Nanobody variants against a putative benzil reductase

The nanobody covered a surface of a putative benzil reductase from Pseudomonadota made up of an exposed β-strand, two helices and their adjoining loops. All structures and binding effects described here were computed, and none was measured.

Target sequence: MSVKTLTIITGASKGLGFELTRQSLKAGDTVVTMERRPSKALVEEADKIGCNFIQFTADLLDRKGAVELLMWLLSDKEYAEHDRLILINNAGVLGPVGPIENASPQVAVDCIRVNFEIPVLLTQAFLNETRSWKGERRVMNISSGAGRKSVPGWAMYCSTKAALDRFTAVTAEDQLGKPNPARLSAVAPGVVNTGMQGSIRASSKEDFPNVDRFIDLEKDGKLQSPEDTAKRLLNYLNSDEFGKEPISDIRNISVGD

Starting nanobody: EVQLVESGGGLVQPGGSLRLSCAASGFTFDSSDEIGWVRRAPGKGEELVARLVLLSGSTSYADSVKGRFTISADISKNTAYLQMNSLRVEDTAVYYCARKEITGRMNKIVRMYWGQGTLVTVSS

Co-folded model of the target and the binder:
């Protein structure tokens, strides 16, 4: 029997977020996306499938818009017609590249807002608005291996993904002992062929000493496809194993295969 | 320019009443819109306390205010209201009017508009 799911995704207009959305629609989920501008491509996909799809326009740099949208969505208790609620915090930016003293302060602040603040606030709203509900609640935070090591030139990206990892782990632990605990995992998706990778490869060696490594990954055909990566993430997300490891890497999770 | 402007906030004693108004300018409320009131109490998160679907007239309320607050709208005046009765100290918050504009039918695009807020203080 299929699980009736409502899935909420940020950063859905392209790349990994587009595939997460498309595949969730194909699985029969009611899907809600939050992005700055509506995606015509996603409307076309939803029309082909004949499913419920809602695009909220929200500027993730304006926390009032995104958080209040989520609160609005969840306030009506219409979600209670589902068996499972999912929040995927997928939106992310690379932030400033290069030594931190050369970074634009505003670009650095925006990186914190998109990669960390918004996932925190959306997770808070999601858990708060559903606190009395008896169905399953799951939060997948799209993290990065960069948050688990030092990458020269990526002080903000590494820092924000590390913060997201720690937030997710603590929040998962705080759910223990609750009557209906939510499951949470911060999942590194691997090196996925997206627009972000193109931006990484366009970096100067002066700002990003490791740039040749990423150029070689693209040249050698070793970047993961967004489609395959999204499939693995959703397999993990919908499995009984989800949340057992609050900080994880999809490449190390066999259920995602 | 599309704006929502709240008014009617102020200081009131526990057990008292206030009526908040939300005047729309730069657009007229459409039957497909949803109107709501969101509050932010000091040190707390945001709470959607009342919601009105203009087409159907359907309303919903947060458990914390049910039976005490009533949302309504007067389309001819392009204004929405929140009647707040039997006020409690915990109702103290900044109250924001919100409009949910929905376009499309099966595949909806939703746009949210927010006012600047009006302060309600419930205190002896």
């Amino acid at each position: 029997m299929s699980v009736k799911t409502l899935t909420i995704i940020t950063g859905a207009s392209k790349g990994l977020g587009f595939e997460l959305t498309r595949q969730s629609l194909k699985a029969g989920d009611t899907v809600v996306t939050m992005e700055r501008r509506p995606s015509k491509a996603l409307v076309e996909e939803a029309d082909k499938i004949g499913c419920n799809f809602i695009q909220f326009t929200a500027d993730l740099l304006d926390r009032k818009g995104a958080v209040e949208l989520l609160m609005w969505l969840l306030s009506d208790k219409e979600y209670a017609e589902h068996d499972r609620l999912i929040l995927i915090n997928n939106a992310g930016v690379l932030g400033p590249v290069g030594p931190i003293e050369n970074a634009s302060p505003q670009v650095a602040v925006d990186c914190i807002r998109v990669n960390f603040e918004i996932p925190v606030l959306l997770t808070q709203a999601f858990l708060n608005e559903t606190r009395s509900w008896k169905g399953e609640r799951r939060v997948m935070n799209i993290s990065s291996g960069a948050g688990r090591k030092s990458v020269p030139g990526w002080a903000m990206y590494c820092s924000t993904k590390a913060a997201l990892d720690r937030f997710t782990a603590v929040t998962a632990e705080d759910q223990l002992g609750k009557p209906n605990p939510a499951r949470l995992s911060a999942v590194a998706p691997g090196v996925v062929n997206t627009g972000m990778q193109g931006s990484i490869r366009a970096s100067s060696k002066e700002d990003f000493p490791n740039v040749d490594r990423f150029i070689d990954l693209e040249k050698d055909g070793k970047l993961q496809s967004p489609e395959d990566t999204a499939k693995r993430l959703l397999n993990y997300l919908n499995s009984d194993e989800f949340g057992k490891e609050p900080i994880s890497d999809i490449r190390n999770i066999s259920v995602g295969d | 320019e599309v704006q929502l402007v709240e008014s009617g906030g102020g200081l009131v004693q526990p057990g008292g009443s206030l009526r908040l108004s939300c005047a729309a300018s730069g657009f007229t409320f459409d039957s497909s819109d949803e109107i709501g009131w969101v509050r932010r109490a000091p040190g707390k998160g945001e709470e959607l306390v009342a919601r009105l679907v203009l087409l159907s007239g359907s309303t919903s309320y947060a458990d914390s205010v049910k039976g005490r607050f009533t949302i309504s709208a007067d389309i001819s005046k392009n204004t929405a209201y929140l009647q707040m009765n039997s006020l409690r100290v915990e109702d103290t918050a900044v109250y924001y009017c919100a409009r949910k504009e929905i376009t499309g039918r099966m595949n909806k695009i939703v746009r949210m508009y927010w006012g600047q807020g009006t302060l309600v203080t419930v205190s002896s």

Numbering is sequential along each chain and follows no antibody scheme. At the start, the binder's CDR3 paired backbone to backbone with the target strand F53 to T57, while CDR and framework side chains surrounded target W72 on one helix. Each design was made from the best one so far, called the parent sequence.

Design 1. M106R/M112L changed two CDR3 methionines: M106 grazed target C51 and F53, and M112 rested on target L69 and W72. Set against the starting sequence, the variant was predicted to bind better, and it became the parent. R106 lay against target G50, while L112 kept the contacts of M112 and added target E68. Leucine may have offered similar hydrophobic packing with less flexibility, but neither substitution was tested alone.

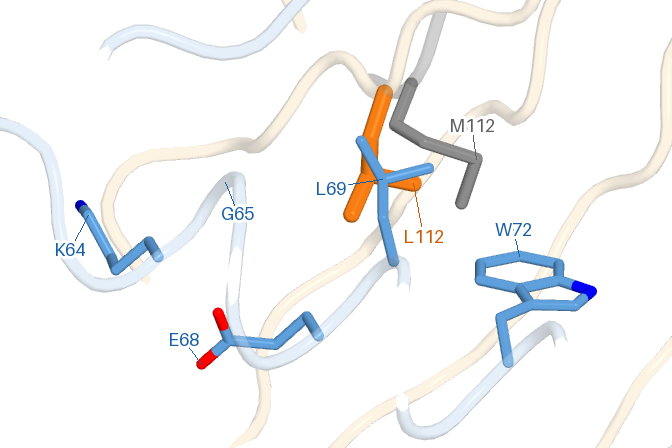
M112L near target K64, G65, E68, L69 and W72, with the old side chain gray, the new one orange and target residues blue. In every panel, a dashed line is a polar contact in that particular model; only those that persist from model to model count as bonds in the text.

Design 2. E34I/V110Y replaced a CDR1 glutamate that hydrogen-bonded to target W72 and a CDR3 valine that paired with the target strand, touching I54 and F56. In predicted binding, the pair fell far short of the parent sequence. No reliable bound structure emerged. Isoleucine could not supply the hydrogen bond, and tyrosine may have been too large beside the strand.

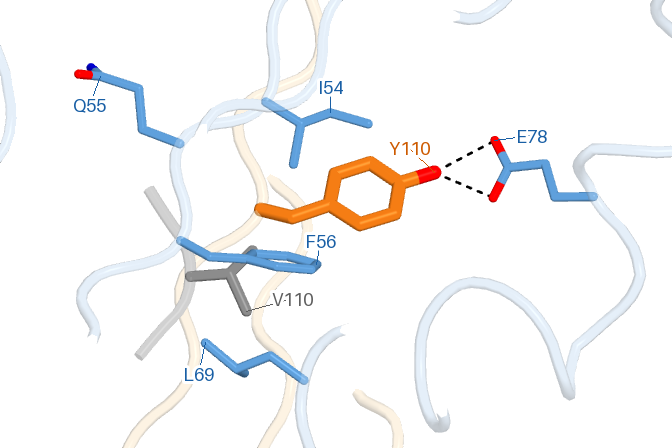
V110Y with target I54, Q55, F56, L69 and E78.

Design 3. N107S/R111G shortened two CDR3 residues. N107 had hydrogen-bonded to target D47 and leaned on F53, whereas R111 only brushed target T57. So edited, the binder was expected to bind much less strongly than its parent. Its placement was uncertain. Serine may have been too short to reach target D47, and glycine may have loosened the loop.

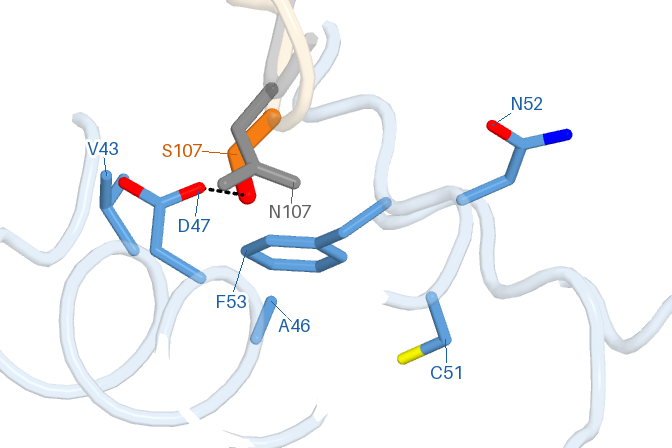
N107S among target V43, A46, D47 and F53.

Design 4. I109E/L112F altered CDR3 where I109 met target P38 and L112 met target E68, L69 and W72. Compared with the parent sequence, its modelled binding was far inferior. With no dependable model of the complex, one possible reason is that the rigid phenyl ring crowded the helix, and another is that a charge was poorly suited to lying against proline.

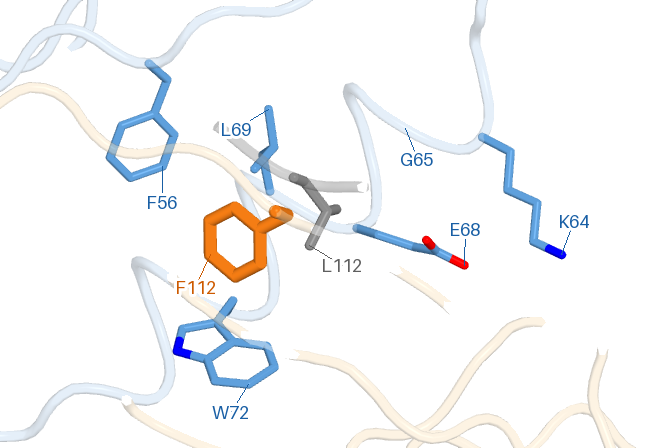
L112F beside target F56, E68, L69 and W72.

Design 5. N107Y/L112D exchanged the asparagine next to target D47 and F53, along with the leucine on the target helix. This set was predicted to underperform the parent sequence by a wide margin. Its contacts could not be assigned. Aspartate would have put a negative charge on a hydrophobic patch near target E68, and tyrosine may not have fitted the space left by asparagine.

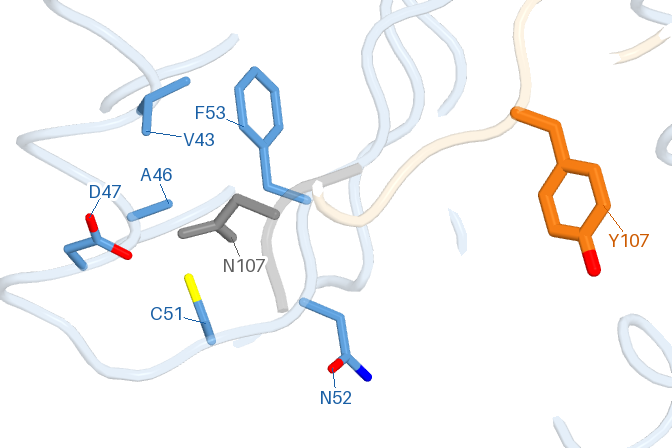
N107Y laid onto the earlier design's pose, with target V43, A46, D47 and F53.

Design 6. E34R/L112T changed the binder's hydrogen-bond partner for target W72 and the leucine touching target E68, L69 and W72. With these substitutions, the binder was expected to hold the target far more weakly than the parent did. No clear binding arrangement was found. A long cation and a small polar side chain may together have disrupted the packing around the tryptophan.

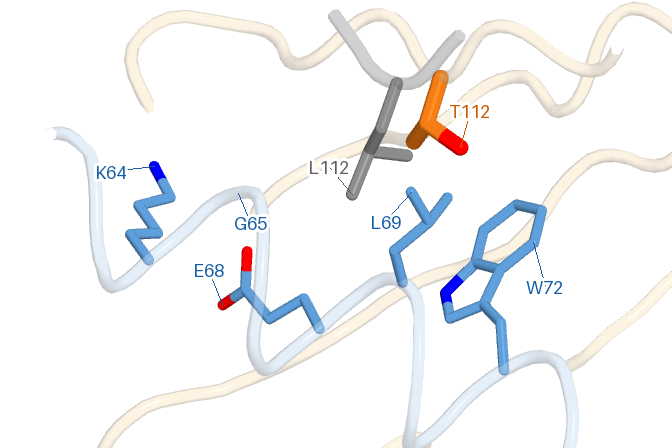
L112T facing target G65, E68, L69 and W72.

Design 7. K100M/R106S removed two positive charges from CDR3, where K100 lay on target W72 and R106 on target G50. Set against the parent sequence, its predicted binding was about the same, and the parent was kept. M100 still touched target W72, and S106 skimmed target C51, N52 and F53. Binder Y96 lost its contact with target K64, and binder W114 its hydrogen bond to that residue. Neither charge seemed essential, perhaps because the original contacts relied on packing.

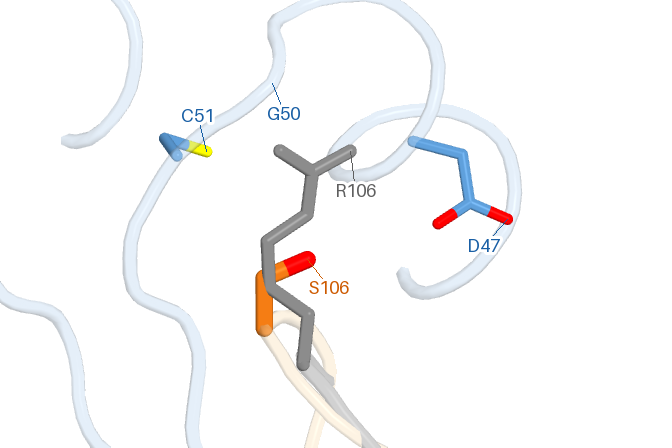
R106S near target D47, G50 and C51.

Design 8. K108T/I109Q fell in the strand-pairing part of CDR3, where the K108 backbone bonded to target F53 and Q55, and I109 touched target P38. The pair roughly matched the parent sequence in computed binding and was not carried forward. T108 kept the backbone bond to target Q55 and rested on F53, while Q109 still met target P38. Binder E34 gained packing on target W72, but the hydrogen bond to target D47 and some contacts with K64 were lost. Backbone pairing probably made this stretch tolerant of these side chains.

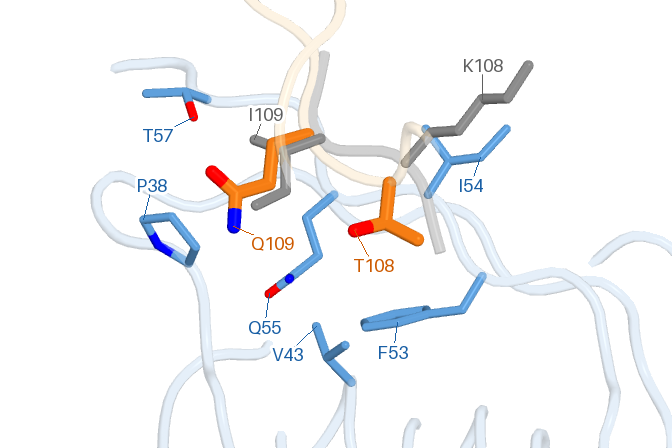
K108T/I109Q along target P38, F53, I54 and Q55.

Design 9. R51Y/L112G replaced a CDR2 arginine that lay on target W72 and hydrogen-bonded to S75, together with the leucine against the same helix. The edited binder was predicted to bind much less strongly than its parent. It could not be placed with confidence. Glycine probably left a gap over target L69 and W72, although the effect of tyrosine could not be separated.

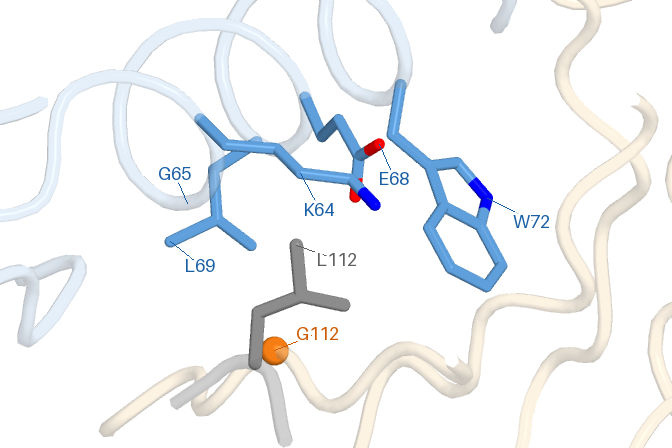
L112G opposite target G65, E68, L69 and W72.

Design 10. R51S/V53K changed two CDR2 residues: R51 contacted target W72 and S75, and V53 had no consistent partner. Compared with the parent sequence, its predicted binding was superior, and both substitutions were carried forward. S51 still touched target W72, and K53 formed salt bridges with target D76 and E78. Placing a positive charge by this acidic pair plausibly helped, though it was not tested alone.

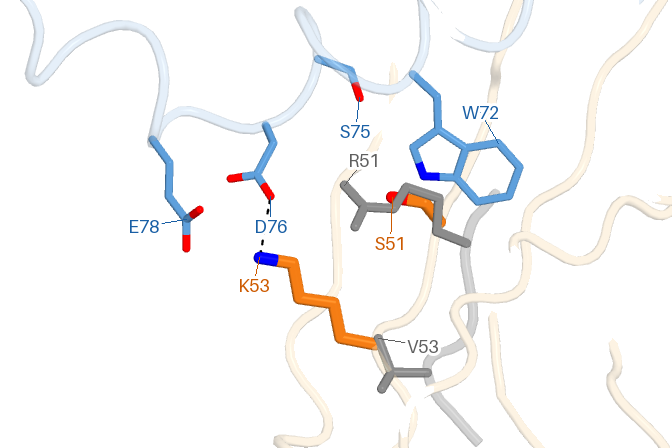
R51S/V53K with target W72, S75, D76 and E78.

Design 11. K100A/V110I altered CDR3 where K100 now lay on target L69 and W72, and V110 paired with target Q55 and T57 and touched F56. The set underperformed the parent sequence in modelled binding and was dropped. A100 reached only target W72, while I110 kept the pairing and added target I54. Binder S51, N107 and L112 lost packing on target W72, F53 and E68, respectively. Alanine may have covered too little of the helix, or isoleucine may have shifted the loop.

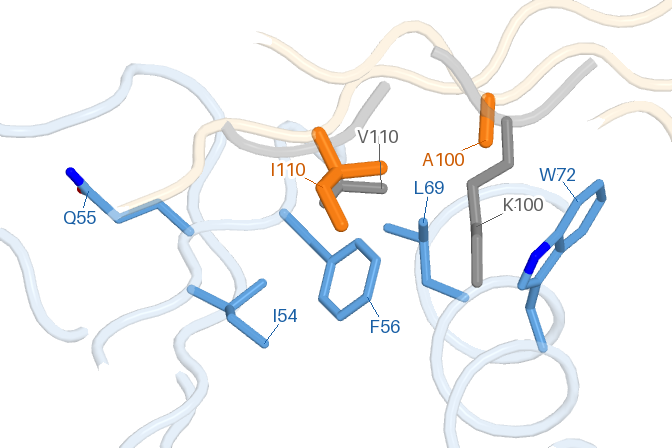
K100A/V110I with target I54, F56, L69 and W72.

Design 12. S51L/N107M replaced the serine on target W72 and the asparagine that touched target V43 and F53 and hydrogen-bonded to D47. With this pair, the binder was expected to bind far less strongly than its parent. No trustworthy complex was obtained. Methionine could not have kept the hydrogen bond, which is a possible cause, but leucine may also have contributed.

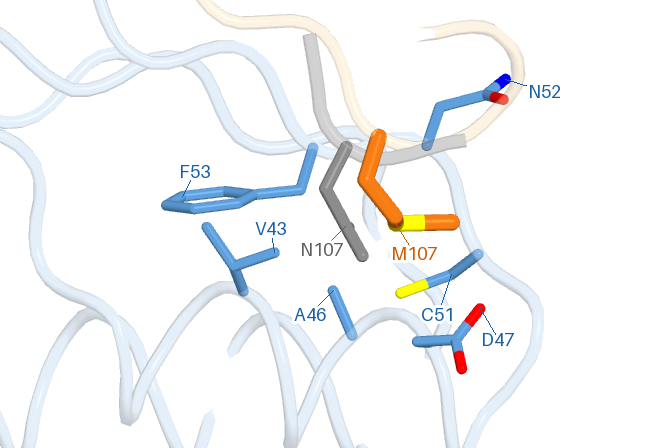
N107M beside target V43, A46, D47 and F53.

Design 13. S51F/R111Y introduced aromatic rings where S51 touched target W72 and R111 touched target T57. Set against the parent sequence, the variant had superior predicted binding and became the new parent. F51 spread over target W72, S75 and D76, and Y111 over target P38 and T57. Binder K108 gained contact with target I54, while N107 and L112 lost packing on target F53 and E68. Broader coverage by the rings probably outweighed those losses.

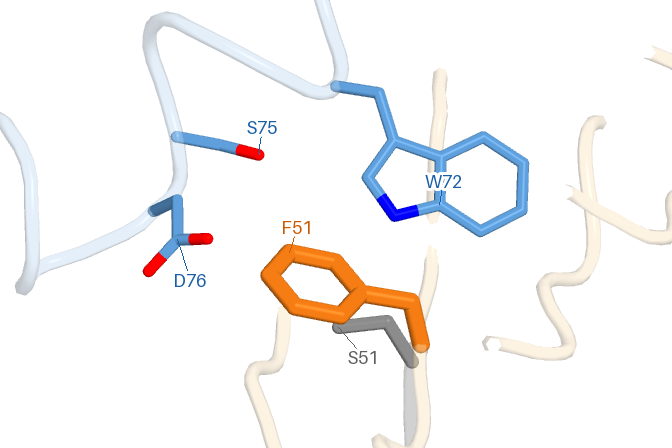
S51F against target W72, S75 and D76.

Design 14. F51R/V110I returned arginine to the position covering target W72, S75 and D76, and enlarged the valine on target F56. In computed binding, the pair stood far below the parent sequence. R51 touched target W72 and formed a salt bridge with D76, and I110 stayed paired with the strand. Binder E46 gained a salt bridge to target R63, while K100 lost target L69. These contacts did not readily explain so large a drop.

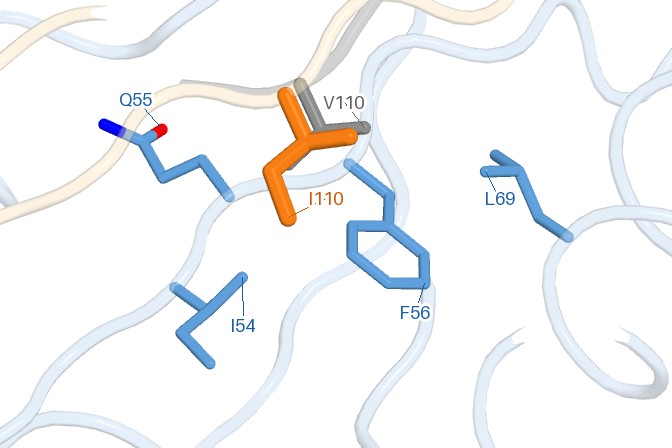
V110I near target I54, Q55, F56 and L69.

Design 15. E34V/K108L replaced the glutamate that bonded to and rested on target W72, close to the like charge of D76, and the lysine that paired with the target strand and touched I54. So changed, the binder was predicted to bind much more weakly than its parent. Its position on the target was unresolved. Since binder position 108 had accepted threonine, the lost hydrogen bond to tryptophan seemed the likelier cause.

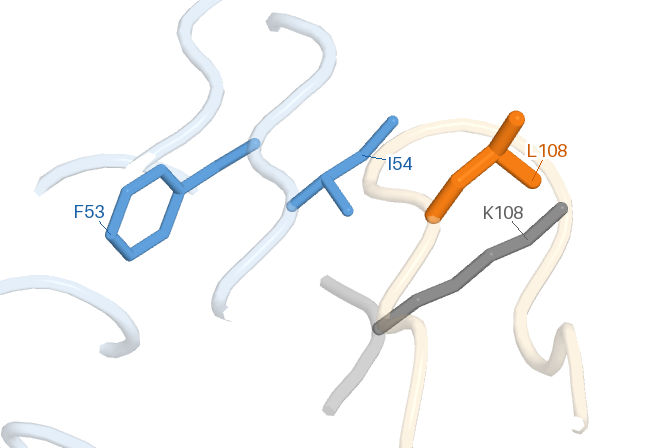
K108L alongside target F53 and I54.

Design 16. I109T/Y111R changed the isoleucine on target P38 and the tyrosine on target P38 and T57. Its predicted binding was indistinguishable from that of the parent sequence, which was retained. T109 still met target P38, and R111 touched only T57. Binder K100 lost target L69, and V110 lost one hydrogen bond to target T57. This tolerance suggested, without proving, that F51 had mattered more than Y111 in design 13.

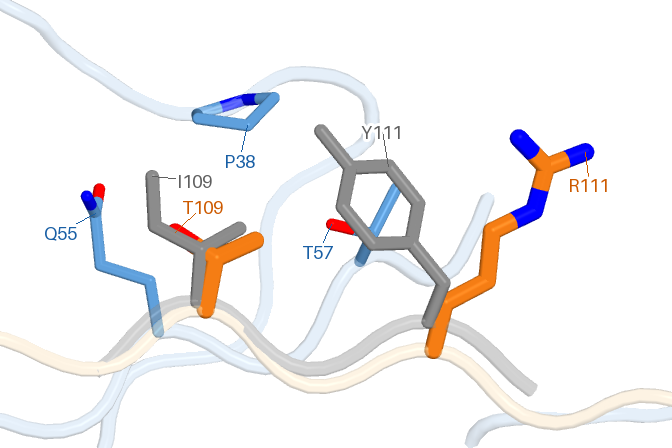
I109T/Y111R with target P38, Q55 and T57.

Design 13 was the best overall. It carried R51F/V53K/M106R/R111Y/M112L relative to the start and was predicted to bind far better, with a confidently modelled interface.

Final sequence: EVQLVESGGGLVQPGGSLRLSCAASGFTFDSSDEIGWVRRAPGKGEELVAFLKLLSGSTSYADSVKGRFTISADISKNTAYLQMNSLRVEDTAVYYCARKEITGRRNKIVYLYWGQGTLVTVSS

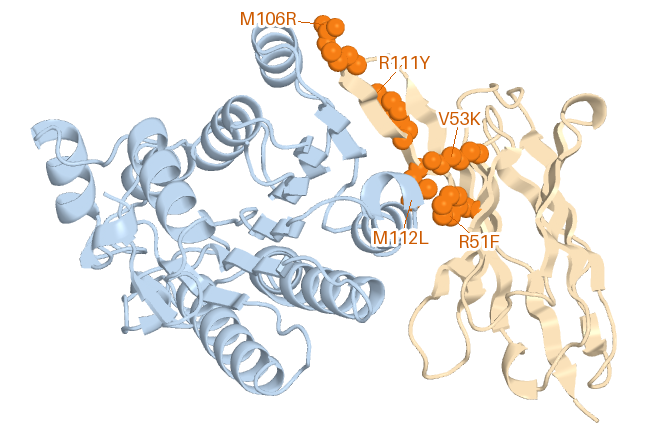
The whole final complex, with the target pale blue, the binder pale orange and side chains that differ from the start as orange spheres.

The predictions favored a binder that enclosed target W72 and paired its CDR3 backbone with the target strand. On the helix side, they favored leucine at binder position 112, phenylalanine at 51, a hydrogen-bonding glutamate at 34 and a long side chain at 100, with lysine at 53 facing target D76 and E78. Along the strand, they favored a compact valine at binder position 110 and asparagine at 107 near target D47. Binder positions 106, 108, 109 and 111 each accepted more than one kind of side chain.

Because substitutions came in pairs, what to avoid at any one position remained an inference. Predicted binding fell in every design that replaced binder E34, N107 or V110, or that exchanged L112 for an aromatic, acidic or small polar residue or for glycine.